# Substitutions in a minibinder against MinD

The target is the septum site-determining protein MinD from Thermoanaerobacterium.

Target sequence: MQKIVYWSAAELTSKTELAIKRAEKEKGRTVLIDFKEFIPDIYRYYGLEYKSKTELIAMYEGGQSDISQFLNKKNSMYVFTGFDKYEYMKFTPEHLAYIISVLDFDMAVFDVNAGIYFTDTYVALKYADEINVVMEPDNLSYYINAEMIKFVCDNWKIDKAKMTGLIAGKHADVDSAKEITGIKVKKV

Starting binder sequence: MSKIEKVFEDLQKKLIEDYLKTGSLSAFQKIFFEVLKNLNEEENEELFSMKPKLYKALEKVIKEKR

A model of the two together, with the target as the first chain:
């Protein structure tokens, strides 16, 4: 299963929008995962019913592998609606890794909380095949993202080669973004 | 007491003290980042596994300060 993570140093509406767009254009069996520990919002975008995730802990402990009851179908793809504010108080990295390990799709697209504070970000970046780093088109944003990129690479052992910076805007300075962040960068 | 349990207790104290002093959670990411940057991958993961305890302690403090 290909795992694609949308991440940023600071929370951006464009990060979530880009994750949604990527999942919607995919041809294979796809799941869009709202992994945000704090304020999951993708279910509102689609008008989907939120599904409680509390029972996943018992399923993990029981060694169960079919979590399809926690997914919502939207057209030809599936959506994991995330956690409410009371559920994430119970989930550890091991629980989140279990969820990833039992998903059976061609592609999983993750929308995660920004920065390095949240457990969802740590786990998603650790298991990612591709990391899209969404940035504002200005040098301050590039320096802030560069600091967070350096942290996750040095301390979490994330492979920088998996990262691509995404910047929006017709006047975006891609060369400055590449130089400052040390990763591949493209316009979106 | 393990190294990480001591680090977690010190972090929890700092976060609670800062909240009681300022009434705000705005410094939490910065305080947490300063701790994480001195830990290896396994130590970072262990600290994240303890976050449910942190959330319970913070919720209790916020309710009592009301």
């Amino acid at each position: 299963m290909q795992k694609i993570v949308y991440w940023s140093a600071a929370e951006l509406t464009s990060k979530t929008e880009l994750a949604i767009k990527r999942a919607e254009k995919e041809k294979g069996r796809t799941v869009l995962i709202d992994f945000k520990e704090f304020i999951p919002d993708i279910y509102r975008y689609y008008g989907l019913e939120y599904k409680s995730k509390t029972e996943l802990i018992a399923m993990y402990e029981g060694g169960q592998s079919d979590i399809s009851q926690f997914l919502n179908k939207k057209n030809s793809m599936y959506v994991f609606t995330g956690f409410d504010k009371y559920e994430y108080m119970k989930f550890t990295p091991e629980h989140l890794a279990y969820i990833i390990s039992v998903l059976d799709f061609d592609m999983a697209v993750f929308d995660v909380n920004a920065g390095i504070y949240f457990t969802d970000t740590y786990v998603a970046l650790k298991y990612a095949d591709e990391i899209n780093v969404v940035m504002e088109p200005d040098n301050l944003s590039y320096y802030i993202n560069a600091e967070m990129i350096k942290f996750v690479c040095d301390n979490w052992k994330i492979d920088k080669a998996k990262m691509t910076g995404l910047i929006a805007g017709k006047h975006a300075d891609v060369d400055s973004a590449k130089e400052i962040t040390g990763i591949k960068v493209k316009k979106v | 007491m393990s190294k990480i349990e001591k680090v977690f207790e010190d972090l929890q104290k700092k976060l609670i003290e800062d909240y009681l002093k300022t009434g705000s959670l705005s410094a939490f990411q910065k305080i947490f980042f300063e701790v994480l940057k001195n830990l290896n991958e396994e130590e970072n993961e262990e600290l994240f596994s303890m976050k449910p305890k942190l959330y319970k302690a913070l919720e209790k403090v916020i309710k009592e300060k009301r």

All structures and binding effects here are computed predictions, not measurements.

Variant 1. Binder Phe33 to Asp and Lys56 to Arg. Predicted binding against the parent sequence, here the starting design: worse. In the parent, Phe33 in helix 2 rests against target Ile116 and Phe151, while Lys56 in helix 3 only grazes target Met89. The variant has no reliable bound model. A carboxylate is probably a poor partner for two nonpolar side chains, but the effects of the substitutions cannot be separated. Neither is kept.

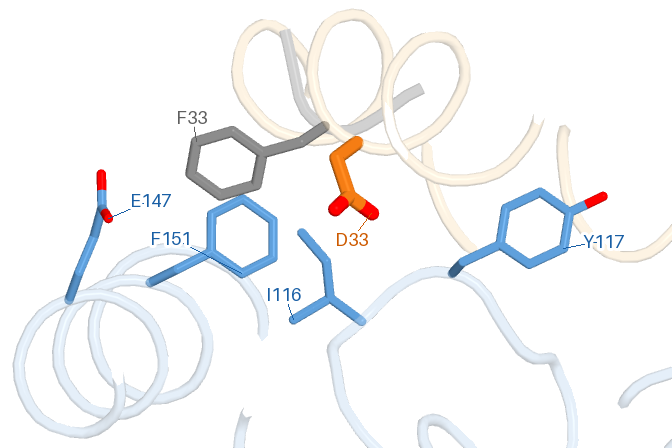
Binder Phe33 to Asp, with the old side chain in gray, the new one in orange, and target Ile116, Tyr117, Glu147 and Phe151 in blue. Dashes in these pictures mark polar contacts in a single prediction; the discussion ignores those that don't recur across predictions.

Variant 2. Binder Phe33 to Tyr with Lys51 to Met is a predicted improvement. Tyr33 keeps an aromatic ring on target Ile116, though it no longer lies against Phe151. In helix 3, Lys51 gives up a salt bridge to target Glu37 and a hydrogen bond to the backbone of target Tyr117, and Met51 just brushes target Thr119. Elsewhere, binder Lys56 replaces binder Tyr55 against target Met89, and binder Lys37 leaves target Phe151. These changes, mostly losses, do not explain the gain, and neither substitution can be credited alone. Both enter the parent sequence.

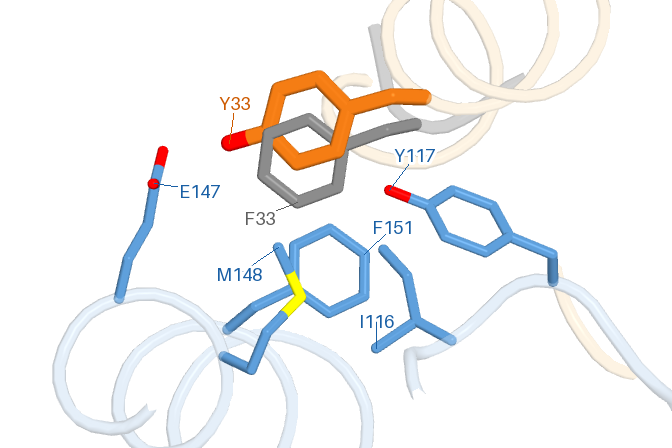
Binder Phe33 to Tyr, with target Ile116, Tyr117, Glu147, Met148 and Phe151.

Variant 3. The binder with Glu45 to Asp is expected to bind less avidly than the parent sequence. Glu45, in helix 3, lies against target Pro93 and Tyr122, hydrogen-bonds to that tyrosine and forms a salt bridge with target Lys126. With Asp45, the binder's placement is uncertain. The charge is unchanged but the side chain is one methylene shorter, which suggests that the carboxylate needs glutamate's reach to meet its partners. Glu45 stays.

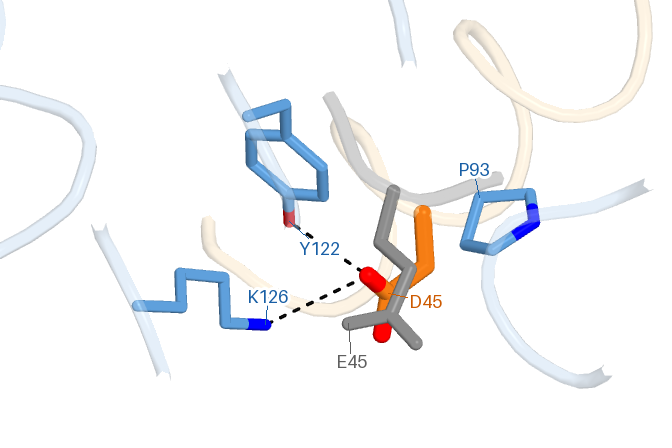
Binder Glu45 to Asp, with target Pro93, Tyr122 and Lys126.

Variant 4. Binder Glu45 to Ser and Glu59 to Tyr. Computed binding relative to the parent sequence: worse. Ser45 retains only a glancing contact with target Tyr122, without the hydrogen bond or salt bridge. Farther along helix 3, Tyr59 trades a salt bridge with target Lys85 for packing against Lys85 and Tyr86, and remains on target Met89. Binder Gln29 gains a hydrogen bond to the backbone of target Ala9, binder Tyr33 and Tyr55 meet target Glu147 and Met89 respectively, and binder Phe48 leaves target Pro93. The added contacts apparently do not repay the lost polar interactions, although either substitution could be responsible. Both are dropped.

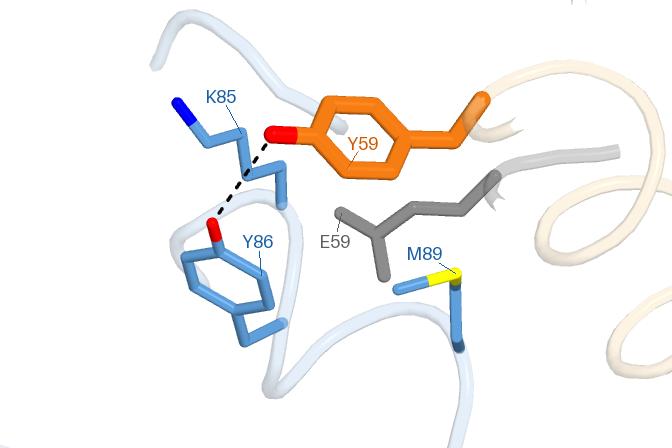
Binder Glu59 to Tyr, with target Lys85, Tyr86 and Met89.

Variant 5. Binder Pro52 to Val with Lys56 to Leu is a large predicted setback. Both original residues sit in helix 3 against target Met89, and no dependable pose emerges once they are replaced. Nonpolar side chains might seem suited to a methionine, but branched valine may not fit where the compact proline ring does, and removing proline may alter the local backbone. Leu56 could also contribute. The parent sequence is unchanged.

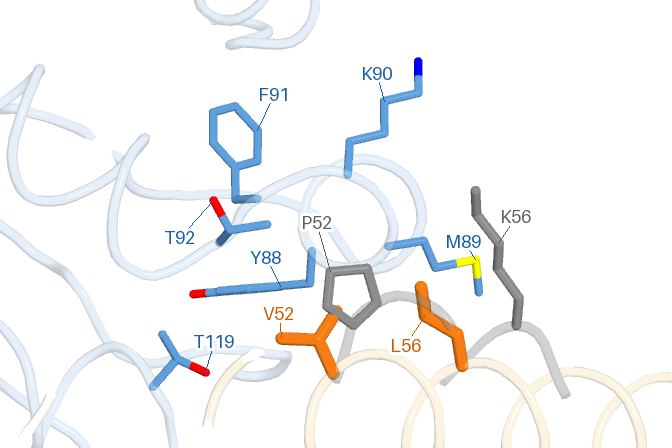
Binder Pro52 to Val and Lys56 to Leu, laid onto the parent's pose, with target Tyr88, Met89, Lys90, Phe91, Thr92 and Thr119.

Variant 6. With Pro52 to Phe and Glu59 to Ile, the binder is predicted to bind far less avidly than the parent sequence. Pro52 and Glu59 both contact target Met89, and Glu59 also pairs with target Lys85. The variant cannot be placed with confidence. Isoleucine cannot form the salt bridge, and phenylalanine may crowd the target loop around Met89. Together with variant 5, this points to a need for proline at position 52, though neither variant isolates it. Neither substitution is retained.

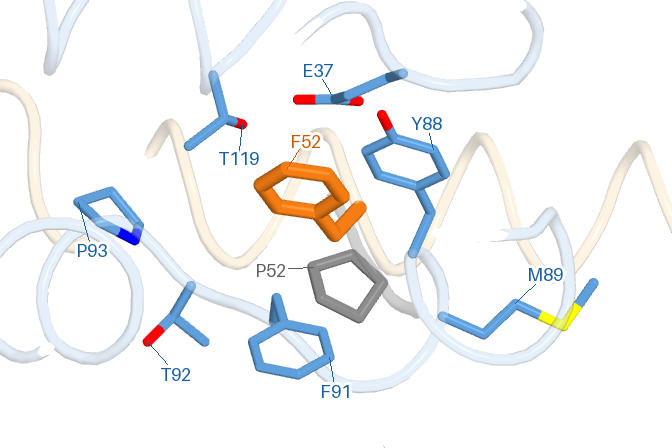
Binder Pro52 to Phe, laid onto the parent's pose, with target residues including Tyr88, Met89, Phe91 and Pro93.

Variant 7. Binder Gln29 to Arg. Modelled binding versus the parent sequence: worse. At this helix 2 position, arginine lies against target Tyr117 just as glutamine does. Elsewhere, binder Tyr55 returns to target Met89 and binder Lys56 leaves it. The contacts offer no clear reason for the decline, and Arg29 is discarded.

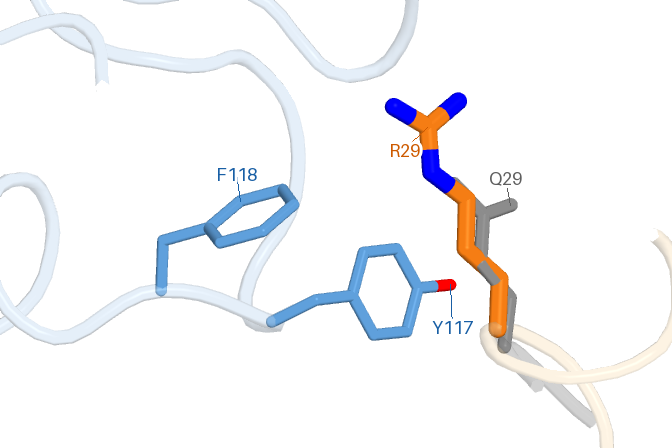
Binder Gln29 to Arg, with target Tyr117 and Phe118.

Variant 8. Binder Ser49 to Asn is a computed setback. Ser49, in helix 3, makes only marginal contact with target Thr92 and Pro93, yet the asparagine variant has no well-defined bound pose. One possible reading is that there is little room beside these target residues, so a small side chain is useful even when it contributes little directly. Ser49 stays.

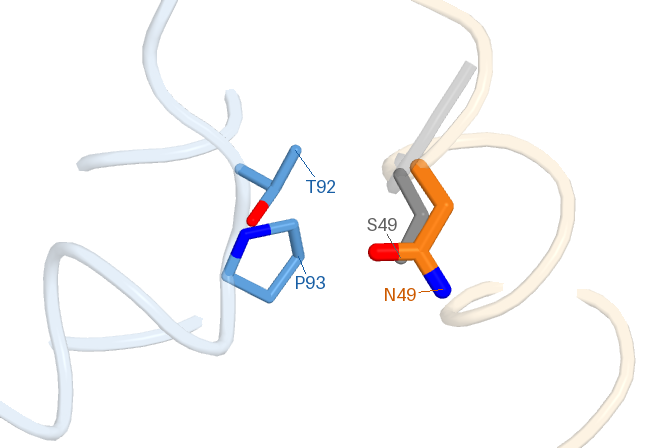
Binder Ser49 to Asn, with target Thr92 and Pro93.

Variant 9. The binder carrying Glu41 to Arg is expected to bind much more weakly than the parent sequence. Glu41, early in helix 3, forms a salt bridge with target Lys126, rests on target Trp156 and shares a backbone hydrogen bond with target Asn155. No trustworthy pose results with Arg41. Reversing the charge probably turns attraction to Lys126 into repulsion, and the longer side chain may disturb the neighboring contacts. Glu41 is retained.

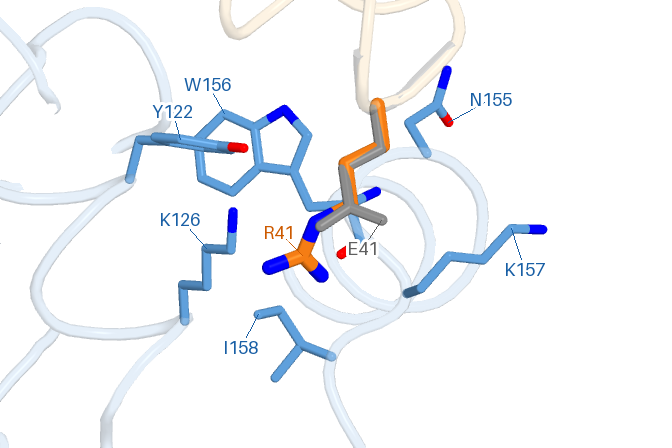
Binder Glu41 to Arg, laid onto the parent's pose, with target residues including Tyr122, Lys126, Asn155, Trp156 and Lys157.

Variant 10. Binder Leu36 to Arg. Predicted binding compared with the parent sequence: far worse. Leu36 projects from helix 2 onto the nonpolar surface of target Ile116 and Phe151. The variant's binding mode is unresolved, but burying a long, charged side chain there would likely cost hydration while sacrificing leucine's fit. Leu36 stays.

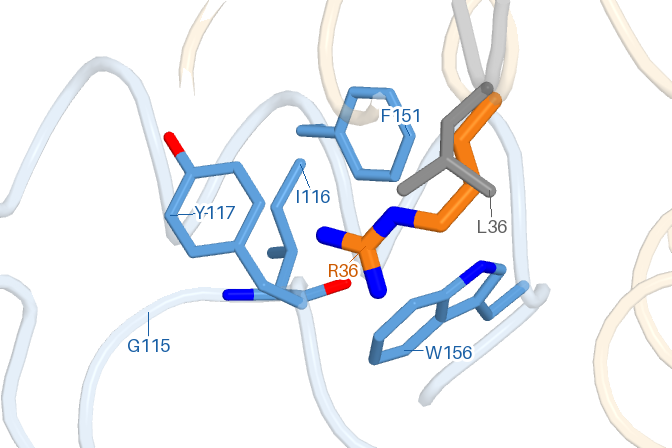
Binder Leu36 to Arg, laid onto the parent's pose, with target Gly115, Ile116, Tyr117, Phe151 and Trp156.

Variant 11. Binder Gln29 to Lys is a modelled improvement. Lys29 keeps the contact with target Tyr117. Binder Lys37 regains target Phe151, and binder Tyr55 takes over from binder Lys56 at target Met89. Positive charge alone cannot be the reason, since arginine here fares worse. Lysine's slender, flexible chain may suit the tyrosine ring better, but the contacts do not establish this. Lys29 joins the parent sequence.

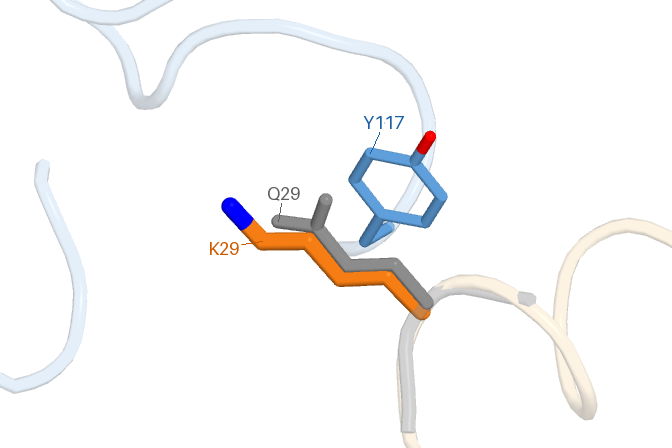
Binder Gln29 to Lys, with target Tyr117.

Variant 12. With Lys56 to His, the binder is predicted to hold the target less tightly than the parent sequence does. Lys56 now only skims target Met89, whereas His56 settles against it. Binder Lys29 also gains a salt bridge to target Glu11, and binder Tyr33 reaches target Met148. These gains leave the result unexplained and show that a fuller-looking interface need not be favored. His56 is not carried forward.

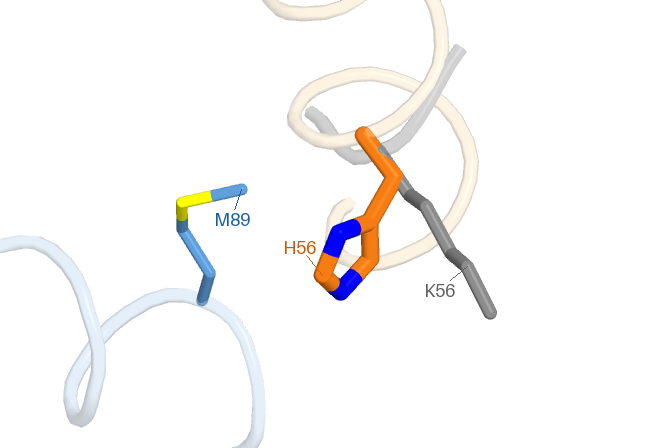
Binder Lys56 to His, with target Met89.

Variant 13. Binder Leu36 to Asn. Computed binding against the parent sequence: far worse. Leucine's packing against target Ile116 and Phe151 gives way to a complex with no reliable arrangement. Asparagine is close to leucine in size, so excess bulk is an unlikely cause. Taken with the arginine result, this suggests that the patch needs a nonpolar partner. Leu36 is kept.

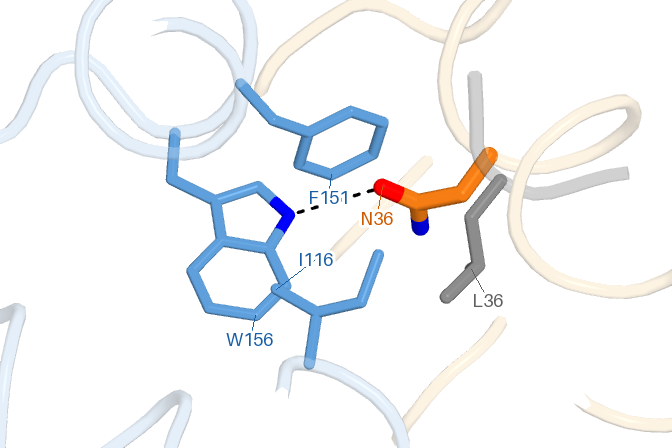
Binder Leu36 to Asn, with target Ile116, Phe151 and Trp156.

Variant 14. Binder Leu39 to Asn with Phe48 to Lys is a major predicted setback. Leu39, in the loop between helices 2 and 3, hydrogen-bonds through its backbone to target Asn155. Phe48, in helix 3, nests among target Pro93, Phe118, Thr119, Tyr122 and Trp156. The variant gives no convincing pose. A charged lysine in that largely aromatic pocket is the likelier cause, since asparagine can still supply a backbone bond, but the two are not tested apart. Both are dropped.

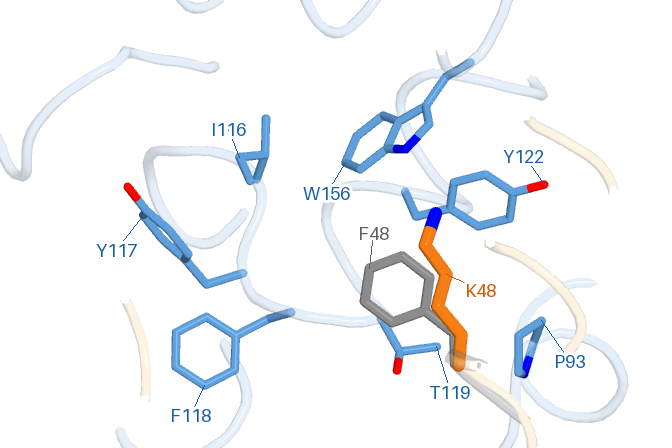
Binder Phe48 to Lys, laid onto the parent's pose, with target residues including Pro93, Phe118, Thr119, Tyr122 and Trp156.

Variant 15. The binder with Asn44 to Ser is expected to bind far more avidly than the parent sequence. Ser44, in helix 3, preserves both the hydrogen bond and the packing that asparagine makes with target Trp156. Binder Lys37 and Glu41 lose their packing against target Phe151 and Lys157 respectively. No new contact accounts for the gain; plausibly, the smaller side chain makes the same bond with less crowding. Ser44 becomes part of the parent sequence.

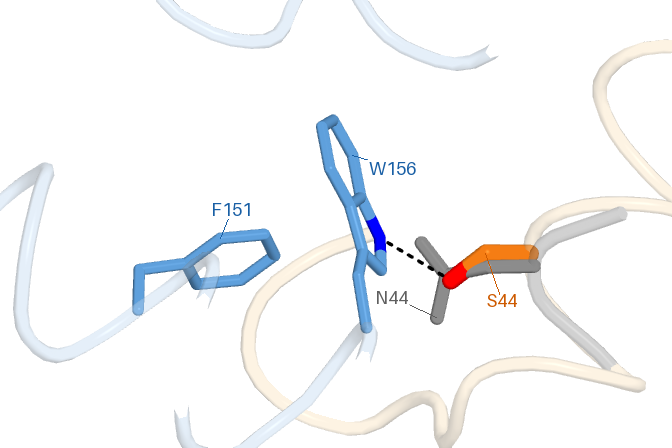
Binder Asn44 to Ser, with target Phe151 and Trp156.

Variant 16. Binder Ser44 to Ile. Modelled binding relative to the parent sequence: far worse. Ile44 touches target Tyr122 as well as Trp156, but its side chain cannot hydrogen-bond. Binder Lys37 also loses its backbone hydrogen bond to target Asn155, and binder Glu41 comes off Trp156. The branched, nonpolar group seems to displace its neighbors, consistent with a site that prefers a small polar residue. Ser44 stays.

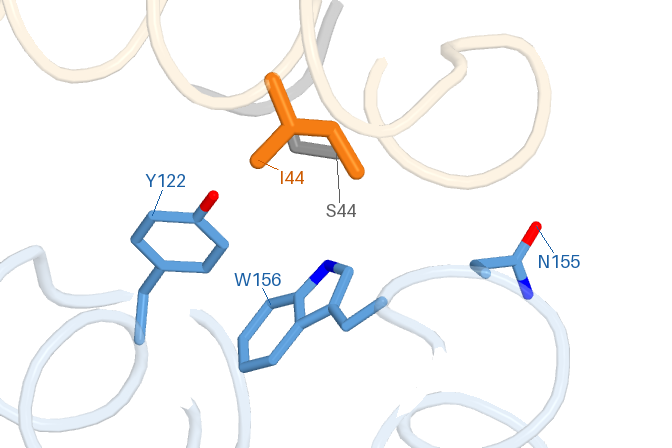
Binder Ser44 to Ile, with target Tyr122, Asn155 and Trp156.

Variant 17. Binder Phe32 to Met with Glu59 to Asp is a predicted improvement. In helix 2, Met32 hardly reaches target Tyr117, against which Phe32 lies in the parent. Asp59 stays on target Met89 but lacks the salt bridge to target Lys85. Binder Phe28 and Phe48 gain contacts with target Phe118 and Tyr117 respectively, while binder Tyr33 leaves target Ile116. Removing the ring at position 32 may let nearby aromatic residues fit together better, but each substitution's share is unknown. Both are kept.

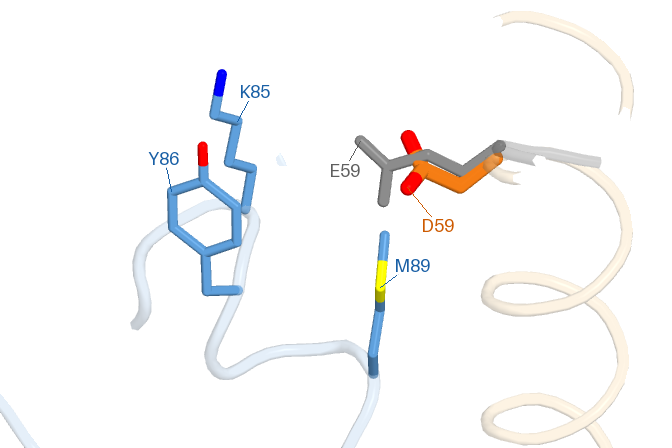
Binder Glu59 to Asp, with target Lys85, Tyr86 and Met89.

Variant 17 is the best design overall, with a confidently modelled interface and far better predicted binding than the start. It carries Gln29 to Lys, Phe32 to Met, Phe33 to Tyr, Asn44 to Ser, Lys51 to Met and Glu59 to Asp.

Final binder sequence: MSKIEKVFEDLQKKLIEDYLKTGSLSAFKKIMYEVLKNLNEEESEELFSMMPKLYKALDKVIKEKR

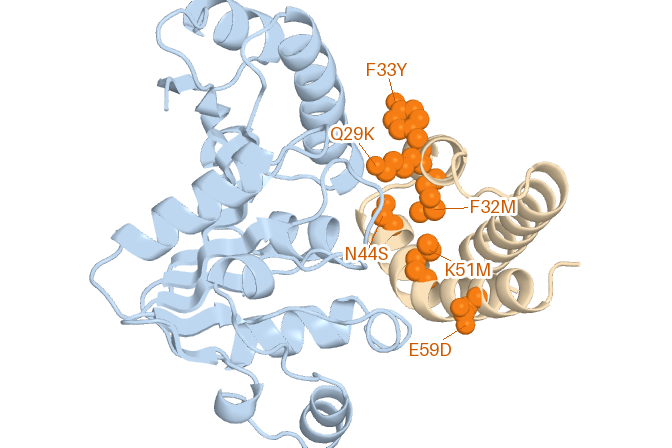
The final complex, with the target in pale blue, the binder in pale orange and side chains that differ from the start as orange spheres.

For this target, the predictions favor a binder with nonpolar anchors: Leu36 against target Ile116 and Phe151, and Phe48 in the pocket lined by target Pro93, Tyr117, Phe118, Thr119, Tyr122 and Trp156. Between these anchors, they favor polar groups of particular size and charge. Binder position 44 does best with a small hydrogen-bonding serine beside target Trp156, position 45 with a glutamate long enough to reach target Tyr122 and Lys126, and position 41 with glutamate rather than arginine. The binder backbone from Leu36 to Glu41 supplies hydrogen bonds to target Asn155.

Around this center, the favored binder keeps Ser49 small, sets Lys29 against target Tyr117, and covers target Met89 with Pro52, Tyr55, Lys56 and Asp59. Support for binder Met32, Tyr33, Met51 and Asp59 comes only from paired substitutions, as does the case for preserving Phe48 and Pro52.

The predictions argue against polar or charged side chains at the anchors, a shorter residue at binder position 45, a bulky nonpolar one at 44, charge reversal at 41 and, less certainly, replacing Pro52. They also disfavor binder Arg29, Asn49 and His56. Across the interface, they appear to favor a good fit at the central positions over extra contacts at the edges.